Editing a minibinder against nucleoside 2-deoxyribosyltransferase

The target, a nucleoside 2-deoxyribosyltransferase from the Terrabacteria group: MRLRTEMLRRRAATTRAHAVGRHRQPGQGSRRPAGGAVILRYFAGPLFSAAERDWNVALATALRAAGHEIFLPQEQEPGKDAAGIFATDVGGIDWADGLLAIMDGPDPDSGTSWEVGHAYGKKPILLVRTDIRWLRSSGDSGYNPMLTEAATLRLDLKAASMERVTDEVLAAIRRLEADGPTTGT

The starting binder, 68 residues long: MTDEEIRAARKMSYTVEELDDGDTRVTGRTADGREFTVRLPPDSSSLSDFFDRLDRDDEFVRRLLAEQ

Here is the predicted structure of the unmutated complex.
Amino acid sequence: MRLRTEMLRRRAATTRAHAVGRHRQPGQGSRRPAGGAVILRYFAGPLFSAAERDWNVALATALRAAGHEIFLPQEQEPGKDAAGIFATDVGGIDWADGLLAIMDGPDPDSGTSWEVGHAYGKKPILLVRTDIRWLRSSGDSGYNPMLTEAATLRLDLKAASMERVTDEVLAAIRRLEADGPTTGT
Amino acid sequence: MTDEEIRAARKMSYTVEELDDGDTRVTGRTADGREFTVRLPPDSSSLSDFFDRLDRDDEFVRRLLAEQ
Repeated sequence: MRLRTEMLRRRAATTRAHAVGRHRQPGQGSRRPAGGAVILRYFAGPLFSAAERDWNVALATALRAAGHEIFLPQEQEPGKDAAGIFATDVGGIDWADGLLAIMDGPDPDSGTSWEVGHAYGKKPILLVRTDIRWLRSSGDSGYNPMLTEAATLRLDLKAASMERVTDEVLAAIRRLEADGPTTGT
Repeated sequence: MTDEEIRAARKMSYTVEELDDGDTRVTGRTADGREFTVRLPPDSSSLSDFFDRLDRDDEFVRRLLAEQ
């Protein structure tokens, strides 16, 4: 079902009335500023608590202020049932040029982890962990190997301020743009 | 390193870690299994400058992946 990607990229029309007008943002395509390739990013991460949702908004806002286009699921999902949420988020991933995923939590969120798997082998994956809790299953260098080894680049920024997180994510995005298919060496 | 090896090395994956003292440790791994580890100062431009140099300076890449 490729409906999401086509609708996200060129038409705002969703087949669900309550999904009106939110998926079109990533599908506008024309939002790519000059100055090199601007990566359209799907923002994957836990969004279950107010604190998580607010943190996600803060980072997405900072990235948008730097000129990046961000698909933020918590902006697109309200009013949708489970099938609608799934179609919307898969369409957002398919639209995006790269995936940004937040690995915070005692373990990385299962939905976020699935989205990383869906993007793997298709587009660059940037993982970010700011959670200071150790993951028992991860050994010395991180969390579940299915995630750490899927990353094109991963950031472990324990207790970092939003300013530092933003700066490091922006640096990582520039590196991933340089490493993209059109940049060959 | 050969020119072919330099070209392969530009397809690295990276791990970037904030260390307890504020420094940043960058570990890079090429597709052919070569690996480097460097420590950067804590200022916010260090990672960006490092990546810019990796992108533009073949001799830097060669030295970084050499036996150091």

The site is a target strand, L153 to D156, and a neighbouring helix carrying R164, E168, A171, R174 and R175. The binder's first strand pairs with that strand, and its second helix rests against that helix. Throughout, residues numbered above 100 belong to the target and the rest to the binder.

All structures and outcomes here are computed, and none has been tested experimentally. Each variant is made from and compared with the working design, the best so far, and its edits are kept only if it ranks better.

1. What does V16->I + E17->R + L47->A do? Prediction: it binds far more weakly. V16 lies against L155 in the paired strands, E17 sits by D156, and L47 rests on E168 and A171. The variant cannot be placed reliably, so lost helix packing from the small alanine is only one possible cause.

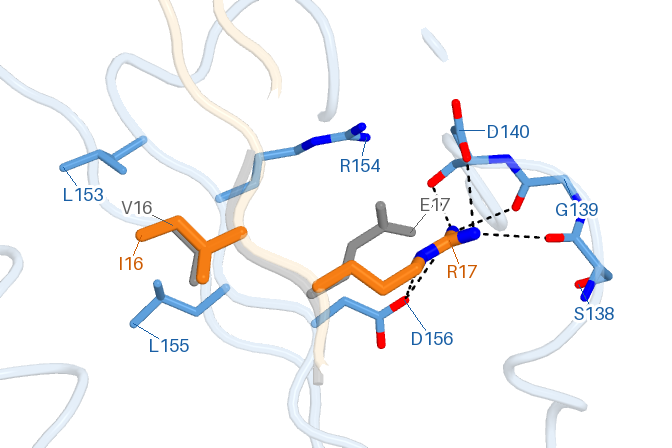
V16->I and E17->R near target R154, L155 and D156, with old side chains gray, new ones orange and target residues blue. Only one of the repeated predictions is pictured each time, with dashes for its possible hydrogen bonds; the description keeps to bonds found in a majority of the models.

2. How does R7->K + M12->T + S48->T fare? Prediction: it ranks worse. R7 has no lasting contact, M12 grazes T152, and S48 hydrogen bonds to R174. Threonine keeps a hydroxyl and the new binding mode is uncertain, so the contacts do not explain the drop.

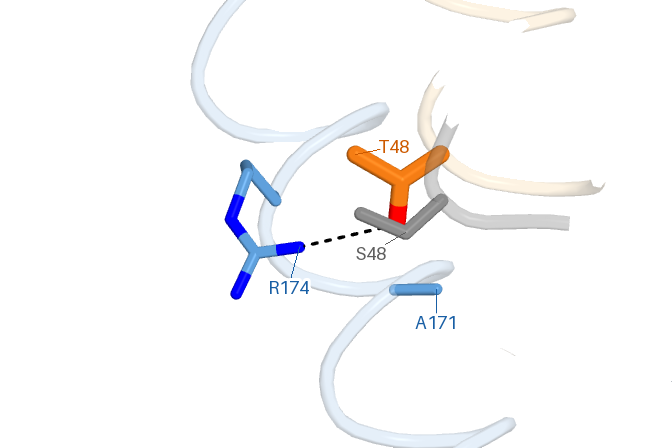
S48->T beside target A171 and R174.

3. What about R7->N + R10->F + G22->R? Prediction: affinity decreases sharply. R10 bonds to R175 through backbone, and G22 just reaches R164. No dependable complex emerges. An arginine at 22 might repel R164, though the two edits in the first helix could also matter.

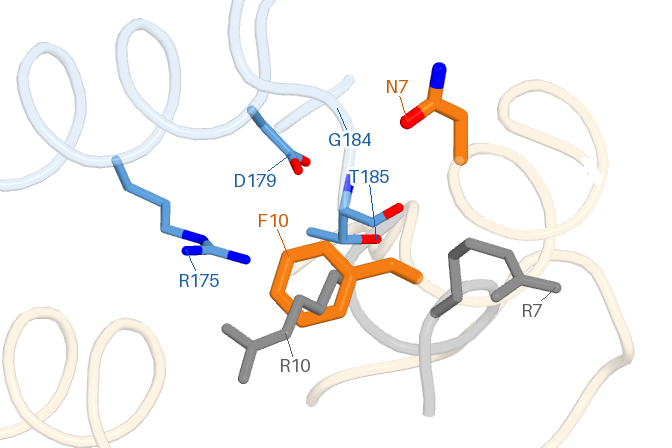
R10->F and R7->N, overlaid on the earlier pose, near target R175 and D179.

4. Where does E18->Q + R29->E + S48->G rank? Prediction: far worse, with no trustworthy placement. E18 forms a salt bridge with R164, R29 forms another with E149, and S48 bonds to R174. The edits neutralize one charge, reverse another and remove a hydroxyl, plausibly weakening all these links.

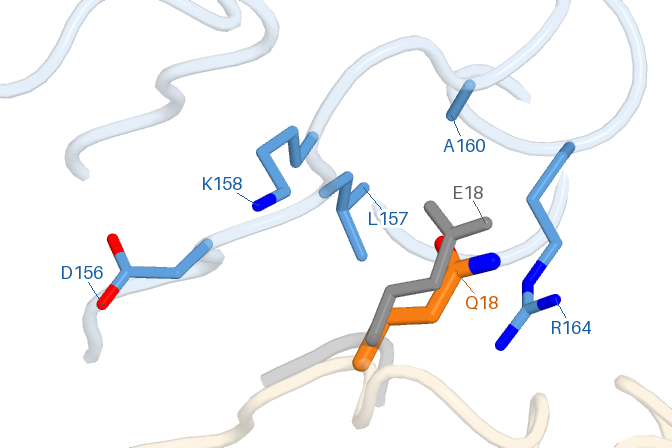
E18->Q near target L157, K158 and R164.

5. What follows from R10->M + G22->W + D55->S? Prediction: much weaker binding, in an unresolved position. Serine cannot replace the salt bridge from D55 to R175, the arginine that R10 also meets. Swapping flexible glycine for tryptophan may additionally strain the binder near R164.

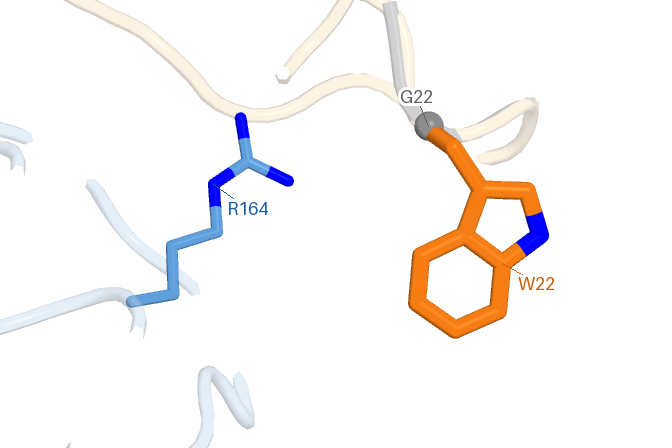
G22->W, overlaid on the earlier pose, beside target R164.

6. How does S13->E + E18->M + P42->D fare? Prediction: it binds more tightly and becomes the working design. M18 gives up the salt bridge to R164 but keeps the backbone pairing with D156, and its nonpolar side chain covers A160 as well as L157 and R164. D42 now supplies a bridge to R164, while position 13 still only brushes the target. Elsewhere, the G22 backbone bonds to R164, D52 pairs with R174, and S44 leaves D167. Dividing packing and charge pairing between two residues may be the benefit.

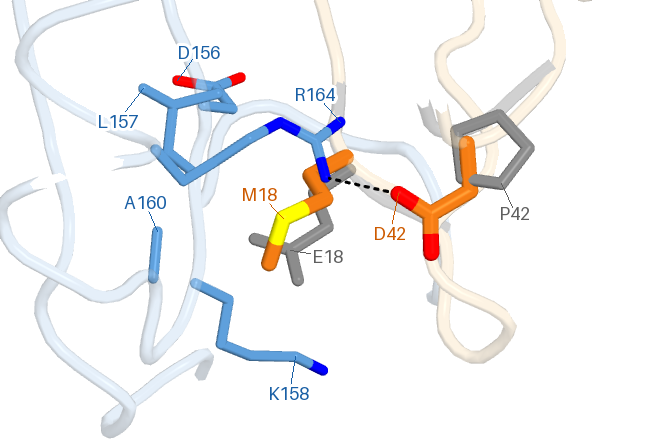
E18->M and P42->D near target L157, A160 and R164.

7. What does T15->D + L54->W + D55->Q do? Prediction: affinity decreases greatly, and the binder's position is unclear. T15 hydrogen bonds to R154, whereas L54 and D55 only skim R175 in this working design. Aspartate at 15 might be repelled by nearby D156, or tryptophan might crowd the helices.

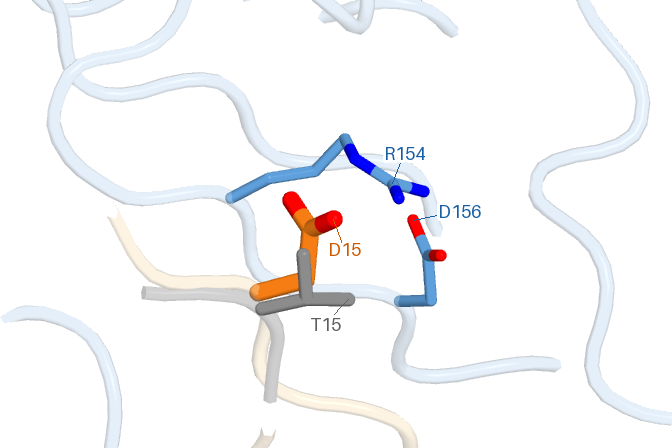
T15->D, overlaid on the earlier pose, by target R154 and D156.

8. What about D23->N + L47->D + F51->L? Prediction: it ranks far worse, without a convincing complex. D23 is peripheral, but L47 leans on E168 and A171, and F51 nestles among L153, A171 and R175. Placing an acid near E168 while shrinking the aromatic residue probably undermines this patch.

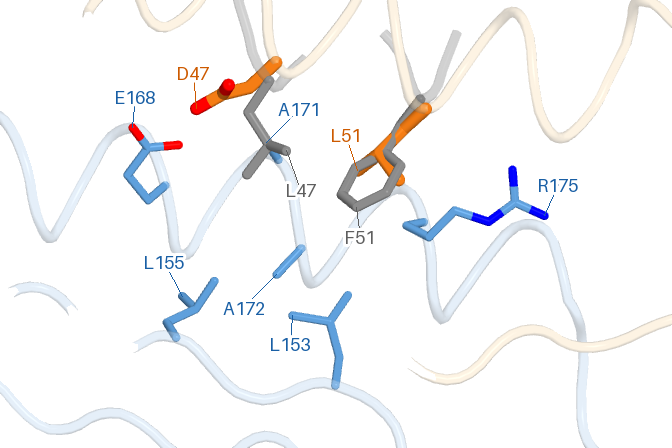
F51->L and L47->D, overlaid on the earlier pose, near target L153, E168 and A171.

9. Where does E13->L + E17->A + L47->Y rank? Prediction: far worse, and its docking is uncertain. E13 lightly touches A151 and T152, and E17 lies against D156. Tyrosine may fit poorly where L47 meets E168 and A171, but its effect cannot be separated from the others.

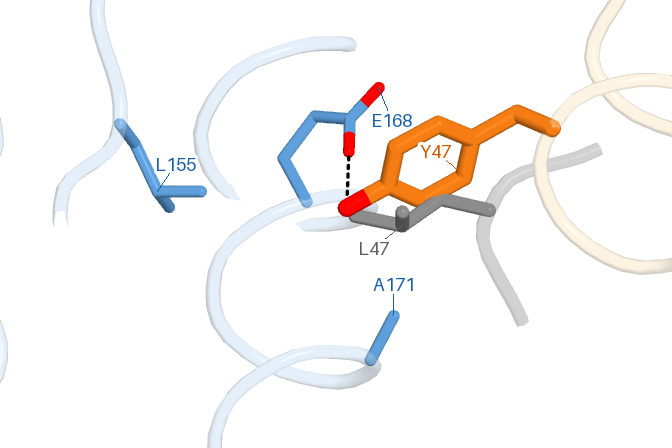
L47->Y near target L155, E168 and A171.

10. What follows from Y14->E + M18->Q + S48->L? Prediction: it binds far more weakly, with no settled arrangement. The edits remove the ring lying on L153 and R175, put a polar group by L157 and A160, and delete the hydroxyl that bonds to R174. Any of these could be costly.

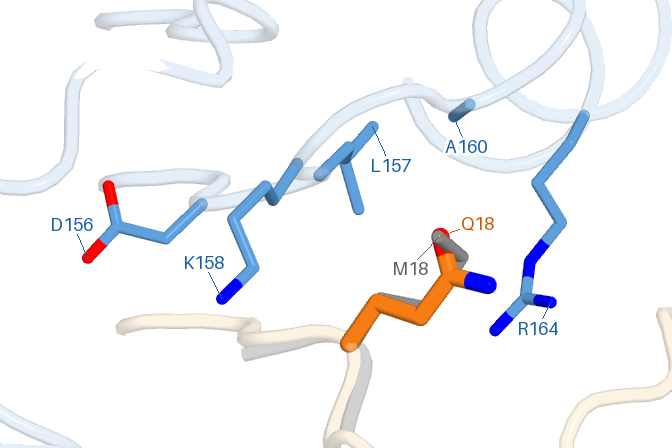
M18->Q, overlaid on the earlier pose, near target L157, A160 and R164.

11. How does R10->K + E17->R + F51->W fare? Prediction: it ranks worse. R17 turns a like-charge contact with D156 into a salt bridge and reaches W134 and the D140 backbone, but it also approaches positive R154. W51 keeps the partners of F51. Meanwhile, the hydrogen bonds from positions 10 and 22 disappear, and L47 loses E168 and A171. These losses seem to outweigh the new bridge.

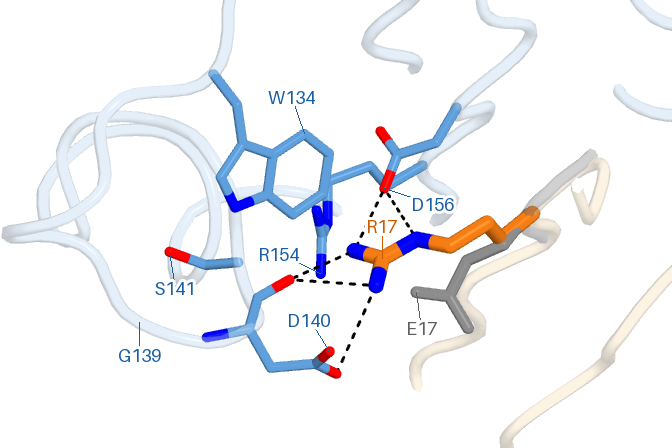
E17->R among target W134, D140, R154 and D156.

12. What does D23->Y + F51->L + D52->F do? Prediction: affinity decreases steeply, leaving no reliable geometry. D23 only grazes R164, but losing D52 removes a salt bridge to R174. Both variants with L51 fare badly, which hints that leucine underfills the space by L153 and A171.

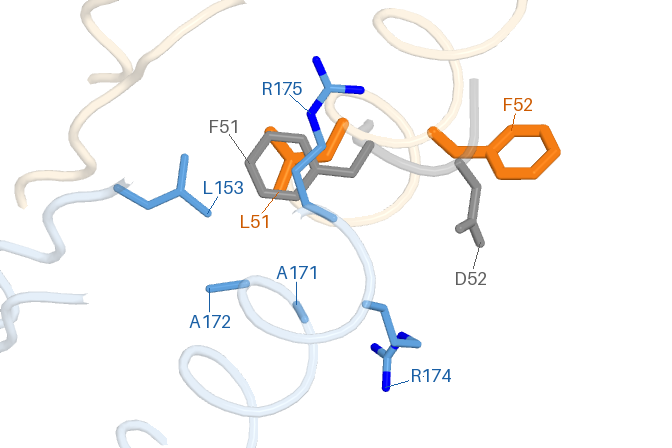
D52->F and F51->L near target L153, A171, R174 and R175.

13. What about Y14->F + D42->T + L47->F? Prediction: much weaker binding, and the placement is doubtful. F14 keeps a ring to offer L153 and R175. Likelier causes are the loss of the charge that D42 presents to R164 and the extra bulk by E168 and A171.

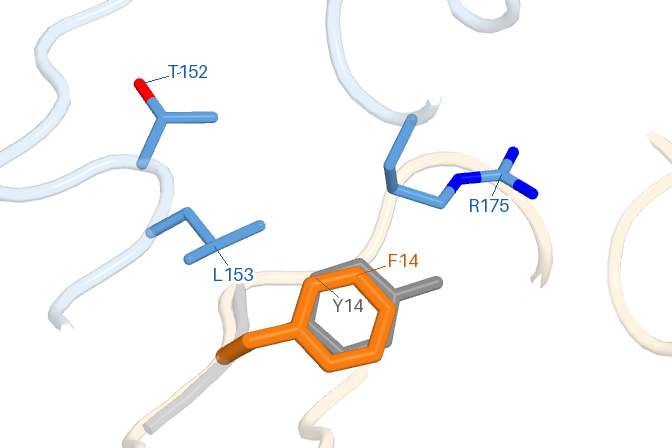
Y14->F, overlaid on the earlier pose, by target T152, L153 and R175.

14. Where does Y14->F + S48->G + F51->Y rank? Prediction: far worse, with no clear binding mode. Glycine drops the hydroxyl that meets R174 and may loosen the helix, while Y51 brings a hydroxyl toward nonpolar L153 and A171. F14 again arrives with other edits, so its own effect is unknown.

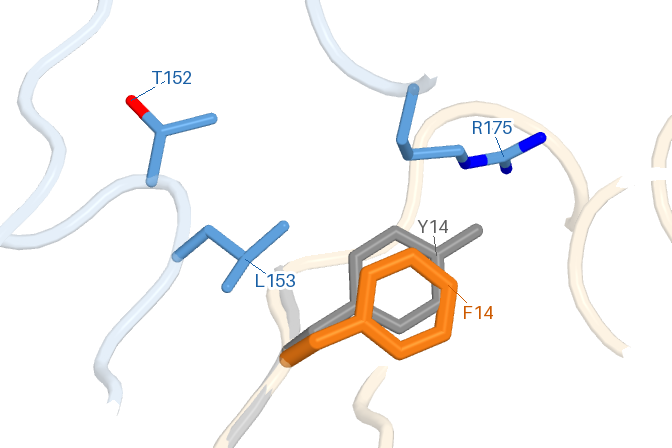
Y14->F beside target T152, L153 and R175.

15. What follows from T15->Y + L19->G + T24->L? Prediction: affinity increases, and this becomes the working design. Y15 trades threonine's hydrogen bond to R154 for one to D156 and lies across both residues. L24 gives up a hydrogen bond to R164 and only skims it and E168, while position 19 still has no steady contact. Broader coverage of the target strand is a plausible reason.

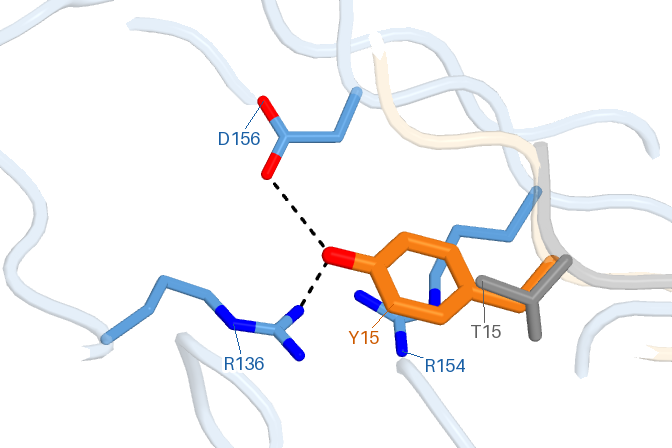
T15->Y near target R136, R154 and D156.

16. What does Y14->F + E17->K + D52->E do? Prediction: it binds more tightly, so all three edits carry forward. F14 keeps the strand pairing and its contacts with L153 and R175, minus a hydrogen bond to R175. K17 lies against D156 without glutamate's like charge. The salt bridges from position 52 to R174 and from D55 to R175 vanish, so relieved repulsion may be what tips the balance.

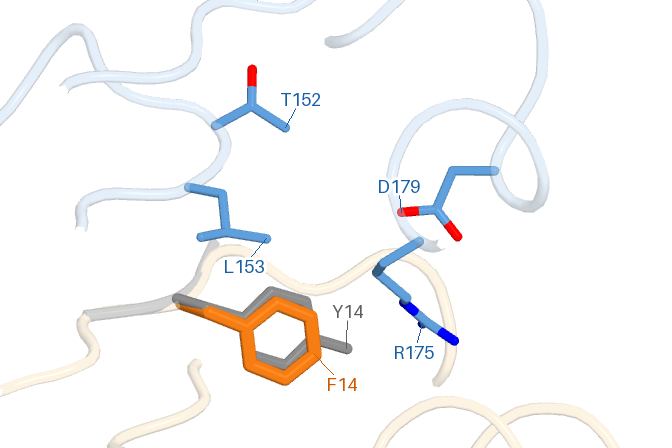
Y14->F near target L153, R175 and D179.

17. How does V16->F + K17->R + F51->W fare? Prediction: it ranks far worse and cannot be positioned with confidence. V16 meets L155, K17 meets D156, and F51 sits by L153, A171 and R175. Enlarging all three may overfill the interface.

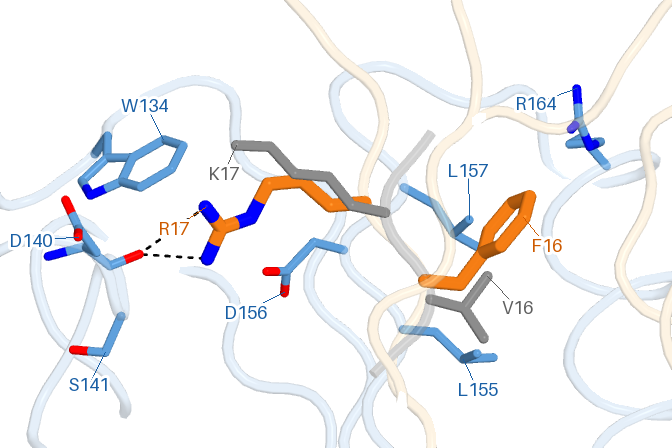
V16->F and K17->R near target W134, L155, D156 and L157.

The best design is variant 16, which also carries the edits of variants 6 and 15. It is predicted to bind far more tightly than the starting design.

Its sequence: MTDEEIRAARKMEFYVKMGDDGDLRVTGRTADGREFTVRLPDDSSSLSDFFERLDRDDEFVRRLLAEQ

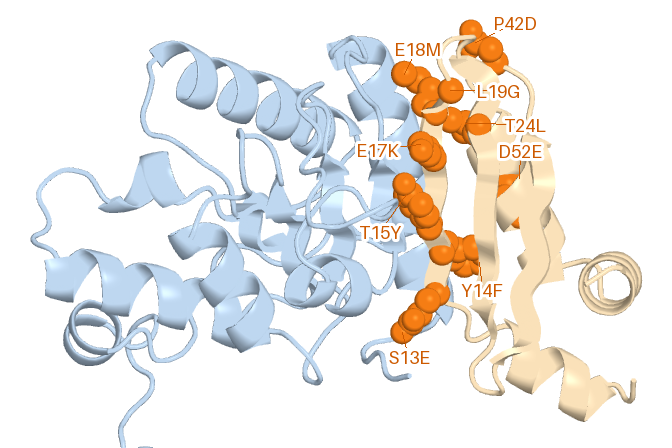
The final complex, with the target pale blue, the binder pale orange and side chains that differ from the start as orange spheres.

What does this target want from a binder? The predictions favor a strand whose positions 14, 16 and 18 pair with the backbone of T152, R154 and D156. Along it, they favor aromatic rings at 14 and 15, a compact valine at 16, lysine rather than an acid at 17, and methionine at 18. On the binder's helix, L47 and F51 supply nonpolar packing around A171, and the S48 hydroxyl meets R174. Around this core, D42 pairs with R164 and R29 with E149.

The predictions disfavor larger residues at 16, arginine at 17 and every replacement tried at 47, 48 or 51. Because edits always come in threes, these are patterns rather than isolated effects. Preserving the strand pairing and the snug helix packing appears to matter more than keeping every salt bridge.